Fitting a nanobody to a charged face of Peptidase E

The chosen site on Peptidase E, from the Bacteroidota/Chlorobiota group, posed a problem of mixed chemistry. Its strands, helices and loops displayed many acidic side chains, interspersed with basic ones and with leucines and tyrosines. A binder had to cover this surface while paying the cost of stripping water from its charges. Every structure and binding outcome described here was computed, and none was measured.

The target sequence was: MINILTIISFLFAHKFYVSVSYIEYDNERKAIEVQKKIFFDDLEFVIKEKHNLSSFDILKSEKDTVDKYIESYLYENILFDIDGIKRKINYLGHEHLNGTINCYFEVLEVDKFENFLIKDTSLFSAFDSQENLIYLEMDNNLYTIRLKYPKTSEEIRLKH

The starting nanobody (VHH) was: QVKLEESGGGLVQAGGSLRLSCAASGSTSSINVIGWFRQAPGKEREFVADINLSRGSTYYADSVKGRFTIYRDNYKNTVYLQMNSLKPEDTAVYYCNARIFATKTKYWGQGTQVTVSS

Computed backbone of the complex, before any changes:
Amino acid sequence: MINILTIISFLFAHKFYVSVSYIEYDNERKAIEVQKKIFFDDLEFVIKEKHNLSSFDILKSEKDTVDKYIESYLYENILFDIDGIKRKINYLGHEHLNGTINCYFEVLEVDKFENFLIKDTSLFSAFDSQENLIYLEMDNNLYTIRLKYPKTSEEIRLKH
Amino acid sequence: QVKLEESGGGLVQAGGSLRLSCAASGSTSSINVIGWFRQAPGKEREFVADINLSRGSTYYADSVKGRFTIYRDNYKNTVYLQMNSLKPEDTAVYYCNARIFATKTKYWGQGTQVTVSS
């Protein structure tokens, strides 16, 4: 059900074309863990356009169906390269929280590394002003990446 | 809070099988993933397998694919690791891990010893 508060939130989302990814290395699990937040209406739009959908509603559609579309979208737009090796991302699911779709995914079996390259083209094809902000936390260091077309990737050399 | 209790470890001959159990208690409805990790003496802890409780999807380390199977009991908040065709290099303490994505909360069990004799 859409109400006045939801409509107002949707209007404010169109003023800011941004996604935020929080990335953390968990040494105990040997995993890179990602939470990526995308405005629900922006993500809905790109999924509908890509698949020519007329009735898709990212908030109300069946959860497994939404997950399959999100998983496919993330696999096509995000690439991780760790120490020169392209790594598979493993999609874990999503939640709708406060106007965003929080997407969860990870890379498993990751030993400590020196170089991390991330490519993220999410939403660039739909929104000229889209920025994909990425915060990487590893060994008490915070690294910040800002991707905006035509810059689709960045490589970080980690501190020791 | 969540508590994890592992069981089912022991001594087994190479080529044998064991089934580990991870029983979760407490505030378990928020748990997204339960998995198994192992640590051999003098080595770092390594991933073995996990299962996504809402999606049912499973992931396995290459070293255990085809030999180990992770699955859940729908009624007991219990996750099992069936370990077949065991090898001496599978000898380790096996730890259960539970994760809640939204809060980045992780819980570890105390571990259960698995020893595979040649």
């Amino acid at each position: 059900m859409i109400n006045i508060l939801t409509i107002i939130s949707f209007l404010f989302a169109h003023k800011f074309y941004v996604s935020v990814s929080y990335i953390e290395y968990d040494n105990e699990r040997k995993a890179i863990e990602v939470q990526k937040k995308i405005f629900f209406d922006d993500l809905e739009f790109v999924i509908k356009e890509k698949h020519n959908l007329s009735s898709f509603d990212i908030l109300k559609s069946e959860k497994d169906t939404v997950d399959k579309y999100i998983e496919s979208y993330l696999y096509e737009n995000i690439l991780f390269d760790i120490d020169g090796i392209k790594r598979k991302i493993n999609y874990l699911g999503h939640e709708h929280l406060n106007g965003t779709i929080n997407c969860y995914f990870e890379v498993l079996e990751v030993d400590k590394f020196e170089n991390f390259l991330i490519k993220d083209t999410s939403l660039f094809s739909a929104f000229d002003s889209q920025e994909n902000l990425i915060y990487l936390e590893m060994d008490n260091n915070l690294y910040t990446i800002r991707l905006k077309y035509p810059k689709t990737s960045e490589e970080i050399r980690l501190k020791h | 809070q969540v508590k994890l209790e592992e069981s089912g470890g022991g001594l087994v001959q190479a080529g044998g099988s064991l089934r580990l159990s991870c029983a979760a208690s407490g505030s378990t409805s928020s748990i997204n993933v339960i998995g198994w990790f192992r640590q051999a003496p003098g080595k770092e802890r390594e991933f073995v397998a996990d299962i996504n409780l809402s999606r049912g999807s499973t992931y396995y380390a290459d070293s255990v694919k085809g030999r180990f199977t992770i699955y859940r009991d729908n009624y007991k908040n219990t996750v099992y690791l069936q370990m077949n065709s065991l090898k001496p290099e599978d000898t380790a303490v096996y730890y259960c891990n539970a994760r809640i994505f939204a809060t980045k909360t992780k819980y570890w069990g105390q571990g259960t010893q698995v020893t595979v004799s040649s």

Residues were numbered sequentially along each chain, without an antibody numbering scheme. Each candidate was made from the running best and compared with it, and its substitutions were carried forward only if predicted binding improved.

In the model, R55→V lowered binding relative to the starting design. This CDR2 arginine had formed salt bridges with D67 and E71 on a target helix, lain against target Y91 and hydrogen-bonded to its backbone. Valine only grazed target D64 and D67. The likely cost was the loss of polar anchoring with nothing to replace it.

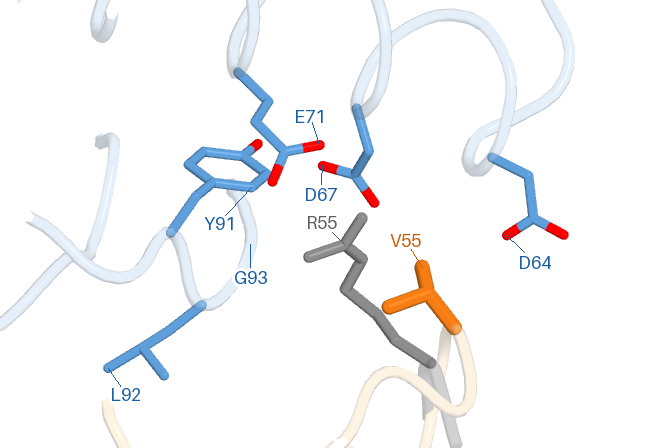
R55→V is shown near target D64, D67, E71 and Y91, with the old side chain gray, the new one orange and target residues blue. Each close-up shows one of several predicted models, with close polar atoms joined by dashes; the text counts only contacts that most of the models share.

For the D50→W/N52→D candidate, the predicted verdict was a severely impaired binder. In CDR2, D50 had sat near the like-charged target E106, while N52 hydrogen-bonded to the backbone of target L92. The altered nanobody could not be placed reliably, so its contacts offered no explanation.

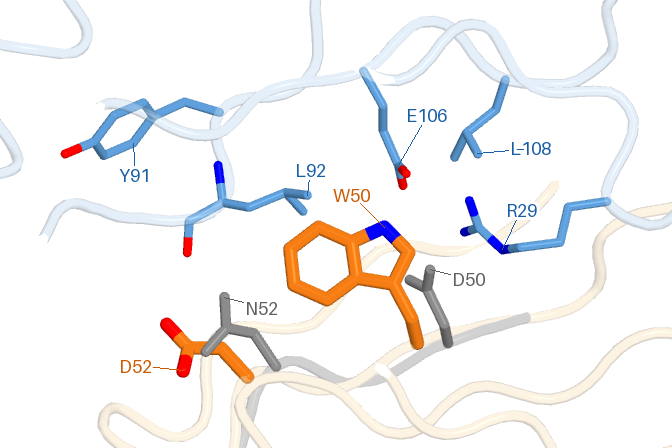
D50→W/N52→D is shown with target R29, L92, E106 and L108.

Next came R55→N/F101→W, which was predicted to hurt binding. Asparagine offered a hydrogen bond to target D67 in place of arginine's salt bridges and backbone bond. In CDR3, tryptophan retained phenylalanine's contacts with target L92 and Y104 and also reached G93 and E95. The wider contact may have failed to repay the loss in CDR2, although the two effects could not be separated.

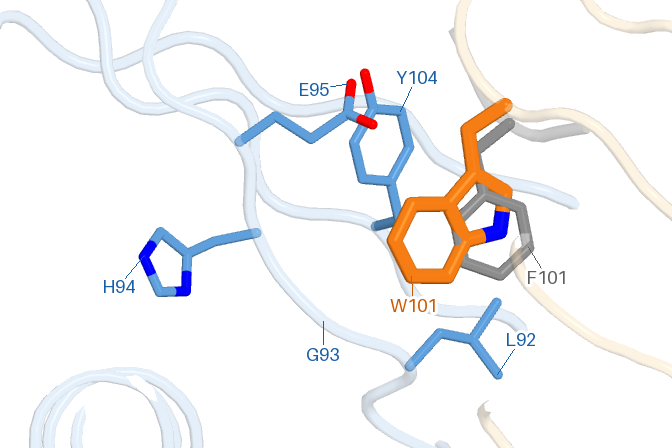
F101→W is shown with target L92, G93, E95 and Y104.

With R99→T in place, the nanobody was expected to bind more tightly, and this candidate became the running best. The CDR3 arginine had paired with target E33 and E106 but also pressed against the positive target R29, which threonine merely brushed. In this setting, relief from crowding and repulsion apparently outweighed the lost salt bridges.

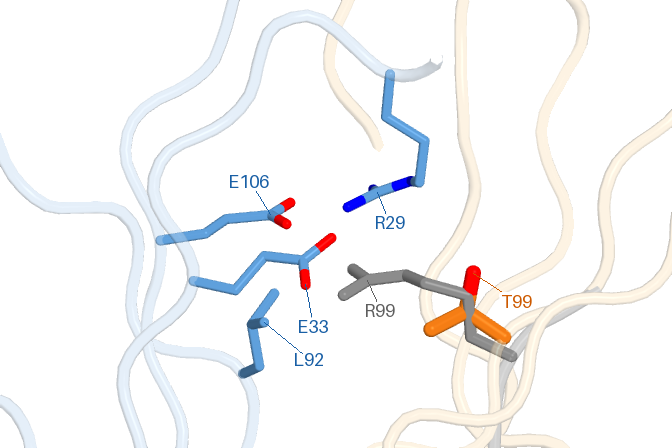
R99→T is shown with target R29, E33 and E106.

When Y59→H/K106→S was examined, computed binding was greatly diminished. Histidine in CDR2 kept tyrosine's contact with target L108 and added N90. Serine in CDR3 gave up lysine's salt bridges to target D26 and E33, and binder K104 also lost its bridge to target E24. The loss of charge pairing was a plausible cause, though neither substitution was tested alone.

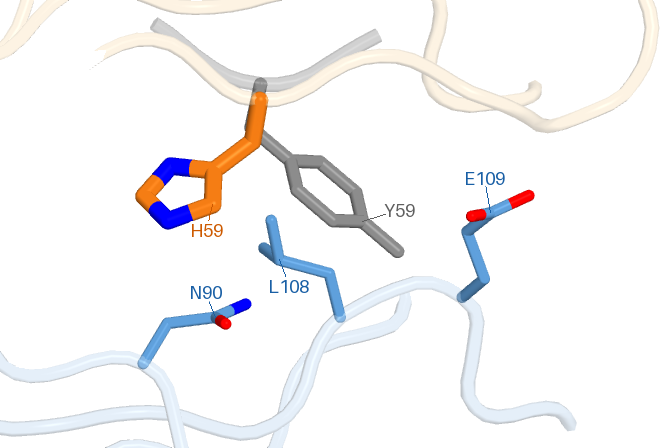
Y59→H is shown with target N90, L108 and E109.

The predicted effect of G56→R/F101→L was favorable, and both substitutions were carried forward. Binder position 56, in CDR2, made no lasting target contact as glycine or arginine. Leucine rested on target L92 and Y104, as phenylalanine had. The contacts therefore did not explain the gain.

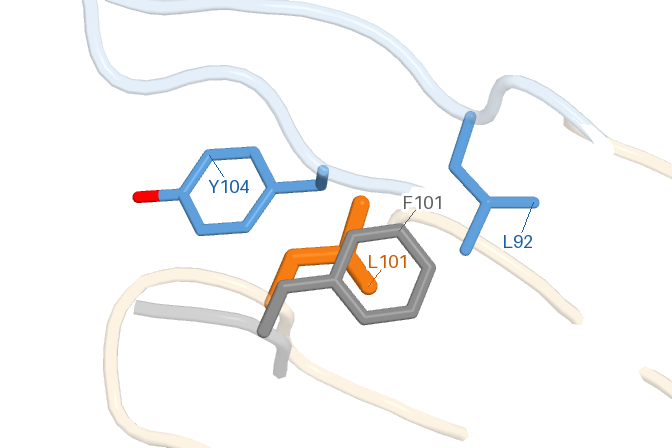
F101→L is shown with target L92 and Y104.

Modelled binding moved upward after N52→A/K104→R, making this the running best. Alanine traded a hydrogen bond to the backbone of target L92 for packing against that residue. In CDR3, lysine had scarcely reached target E24, whereas arginine formed salt bridges with both E24 and E137, as its broad guanidinium group is well suited to do. Elsewhere, binder V33 met target L92 and binder D50 paired with target R29, while binder L101 left target L92. Either substitution, or the accompanying adjustments, could have contributed.

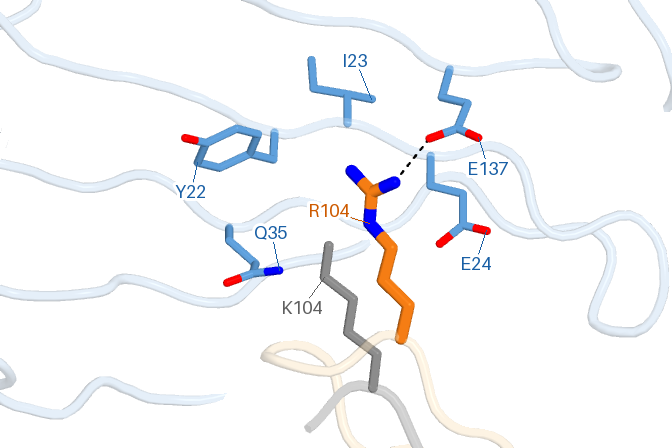
K104→R is shown with target Y22, E24, Q35 and E137.

The Y59→Q/L101→W candidate was predicted to be a much poorer binder. Glutamine still touched target N90 but lacked tyrosine's contact with L108 and its hydrogen bond to the Y91 backbone. Tryptophan covered target L92, G93 and Y104 without the bond that leucine's backbone had made to target Q35. Binder R55 lost its own contacts with L92 and G93, suggesting that the large ring competed for that space.

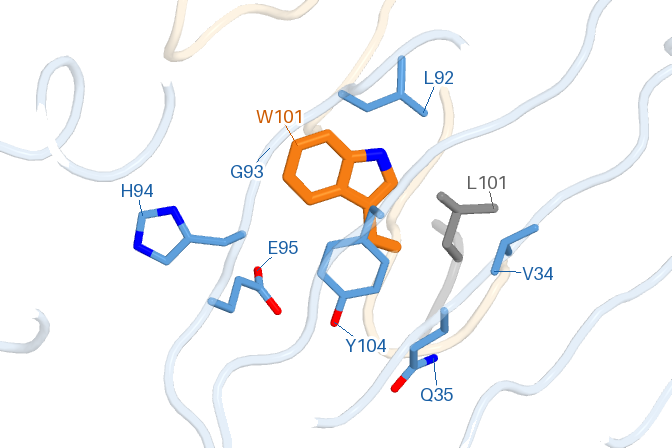
L101→W is shown with target Q35, L92, G93 and Y104.

Taken alone, L101→P hurt predicted binding. Proline stayed against target Y104 but lost leucine's contact with target E33 and the backbone hydrogen bond to Q35. Binder R55 also withdrew from target L92 and G93. Proline restricts the backbone and has no amide hydrogen, so it may have disturbed the fit of CDR3.

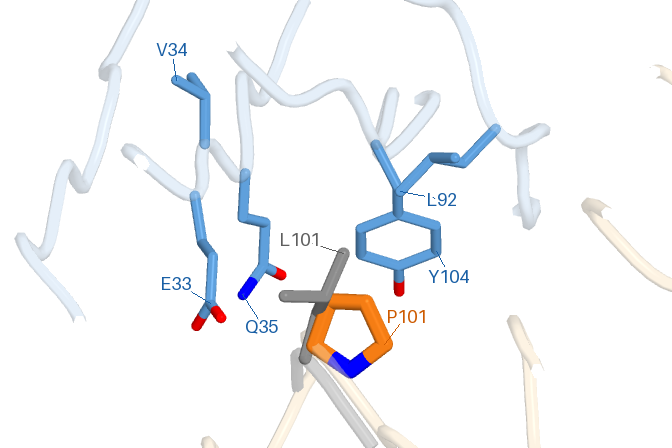
L101→P is shown with target E33, Q35 and Y104.

Once V33→W/T99→Q was introduced, the nanobody was expected to bind about as before, and the running best stood. In CDR1, tryptophan extended valine's contact with target L92 to target R29 and E33. Glutamine lost threonine's faint contacts with those two residues. The nanobody shifted, gaining framework contacts with target E28 while losing others with R29, K30 and L108, an apparently even exchange.

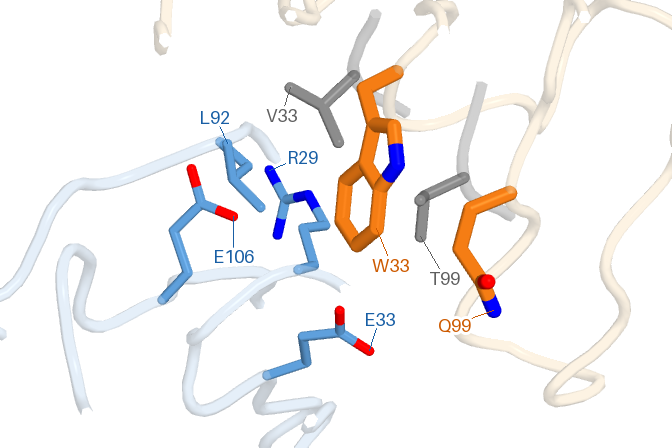
V33→W/T99→Q is shown with target R29, E33, L92 and E106.

Computed binding was sharply diminished by A52→E/R104→S. Glutamate lay against target L92 as alanine had, but serine only skimmed target E24 and Q35, forfeiting arginine's salt bridges to E24 and E137. Adding a negative charge while removing a positive one probably suited this acidic surface poorly.

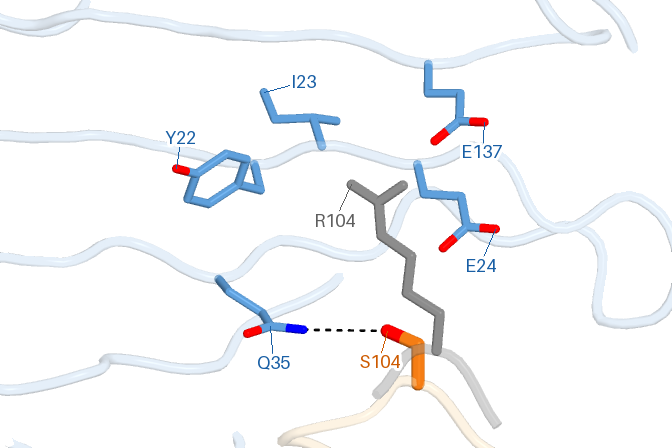
R104→S is shown with target E24, Q35 and E137.

The reversion T99→R had no clear effect on predicted binding and was not kept. Arginine regained its salt bridges to target E33 and E106, along with its close approach to target R29. Threonine's earlier advantage thus seemed to depend on the surrounding design, which had since changed.

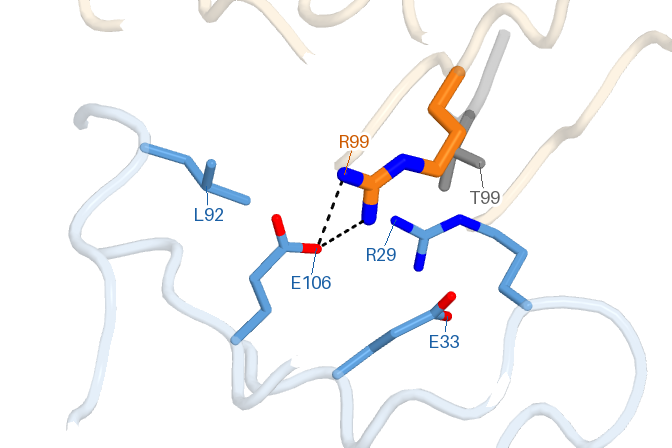
T99→R is shown with target R29, E33 and E106.

After N32→S/Y59→R, modelled binding moved downward. In CDR1, serine lost only a glancing contact with target Y104. Arginine kept tyrosine's contact with target L108 but not those with N90 and Y91, and it hydrogen-bonded to the backbone of target R29, close to that residue's positive charge. Framework E44 lost its bridge to target K30, and framework F47 left target L108 and E109. Repulsion and disturbed framework contacts may both have mattered.

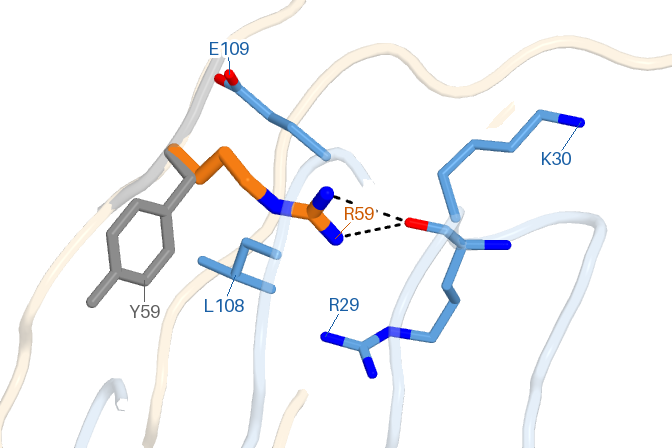
Y59→R is shown with target R29, K30, L108 and E109, with the old binder superimposed on the new pose.

For N32→S/R55→S, the predicted verdict was a roughly equivalent binder, leaving the running best unchanged. Binder S32 again made no lasting contact. Binder S55 gave up the salt bridges to target D67 and E71, but stayed against Y91 and hydrogen-bonded to the L92 backbone through both its side chain and its main chain. These bonds, not seen with valine or asparagine, may have supplied an alternative anchor.

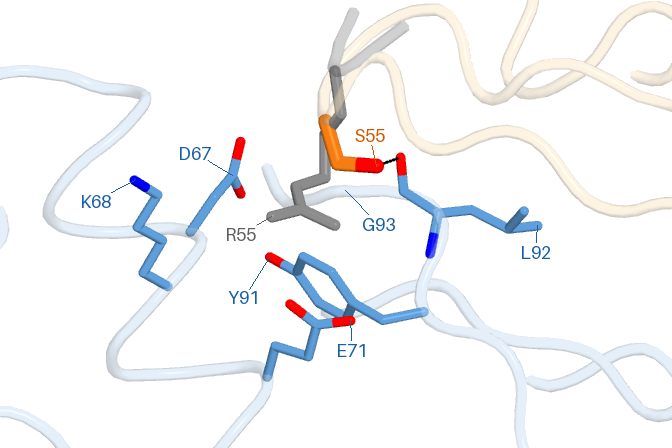
R55→S is shown with target D67, E71, Y91 and L92.

Next came T99→L/R104→E, which hurt binding in the model. Leucine settled against target E33, which threonine had hardly touched. Glutamate replaced arginine's salt bridges with a negative charge beside target E24 and E137, and binder K106 lost its bridge to target E33. Charge reversal was the more obvious suspect, though it was not isolated.

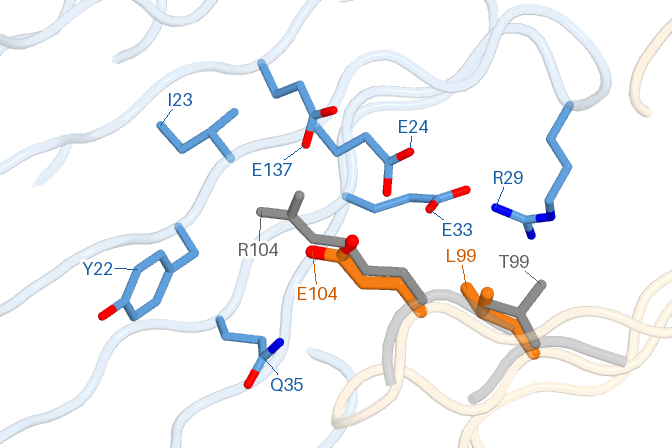
T99→L/R104→E is shown with target E24, R29, E33 and E137.

With S54→I/R104→E, the nanobody was expected to bind far more loosely. In CDR2, isoleucine rested on target K63, where serine had only brushed K63, L92 and G93. Glutamate again faced target E24 and E137, and a new bridge from binder K106 to E24 did not rescue the design. A second decline with E104 strengthened the case for repulsion, but the contacts did not explain why this one was larger.

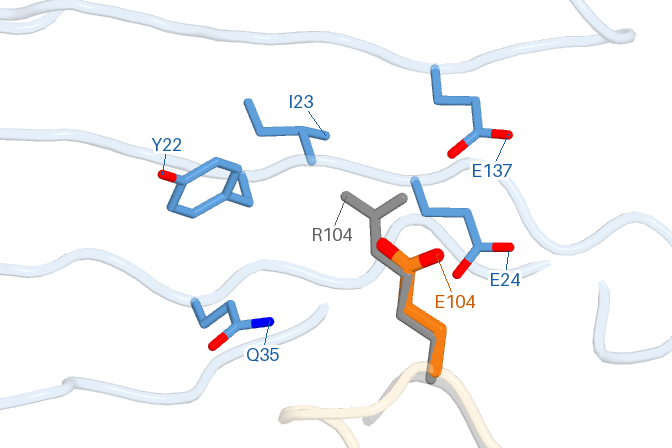
R104→E is shown with target Y22, E24, Q35 and E137.

When N32→Y/L101→A was examined, predicted binding was greatly reduced. Tyrosine lay against target L92 and Y104, where asparagine had made little contact. Alanine still met Y104 but lost leucine's contacts with target E33 and Q35, although binder A102 took up a backbone bond to Q35. Binder R55 lost its bridge to target D67 and its packing against L92 and G93. Redistributing bulk around this patch may have unsettled CDR2.

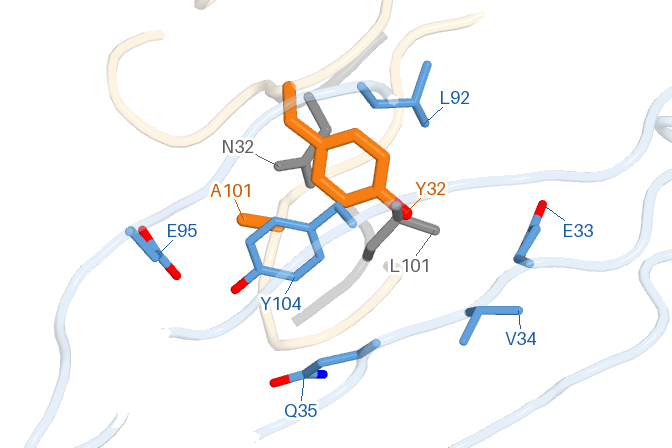
N32→Y/L101→A is shown with target E33, Q35, L92 and Y104.

The computed effect of T99→N/R104→N was about neutral, and the pair was not kept. Binder N99 turned a faint contact with target E33 into a hydrogen bond, and binder N104 hydrogen-bonded to target E24 in place of arginine's salt bridges. Target R29 lost its bridge with binder D50 but gained a hydrogen bond with binder N97. Neutral polar contacts apparently made up for the lost charge pairs.

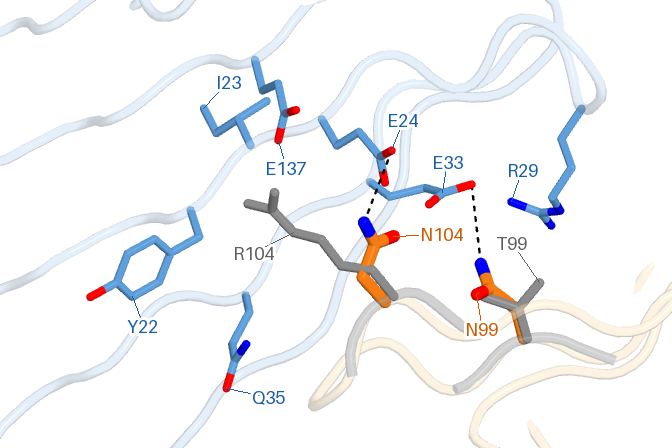
T99→N/R104→N is shown with target E24, R29, E33 and E137.

The best design overall carried N52→A/G56→R/R99→T/F101→L/K104→R. It was predicted to bind far better than the starting nanobody, with a confidently modelled interface.

Its sequence was: QVKLEESGGGLVQAGGSLRLSCAASGSTSSINVIGWFRQAPGKEREFVADIALSRRSTYYADSVKGRFTIYRDNYKNTVYLQMNSLKPEDTAVYYCNATILATRTKYWGQGTQVTVSS

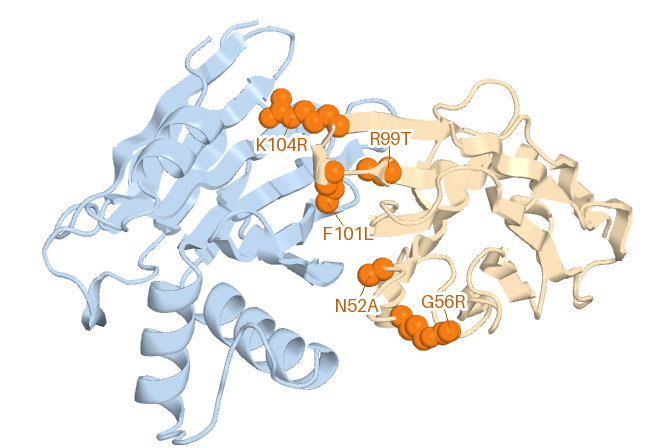
The whole final complex is shown with the target pale blue, the binder pale orange and the side chains that differ from the start as orange spheres.

Taken together, the predictions favored a binder that met the target's acids with positive or hydrogen-bonding side chains. Binder R104 paired with target E24 and E137, binder K106 with target D26 and E33, and binder R55 with target D67 and E71. Serine at binder position 55 and asparagine at 104 were tolerated in paired substitutions that formed new hydrogen bonds. Threonine at 99 avoided crowding target R29, though its advantage depended on context, and R56 had no evident contact role.

The less polar patches were best served in the model by modest aliphatic side chains, with binder V33 and A52 on target L92 and binder L101 on target Y104, and by the rings of binder Y59 and F47 on target L108. Framework F37, E44 and W108 held the target loop from E28 to K30. The predictions argued directly against valine at binder position 55 and proline at 101. With less certainty, because the substitutions came in pairs, they also disfavored acids at 52 or 104, tryptophan at 50, tryptophan or alanine at 101, and the loss of Y59 or K106.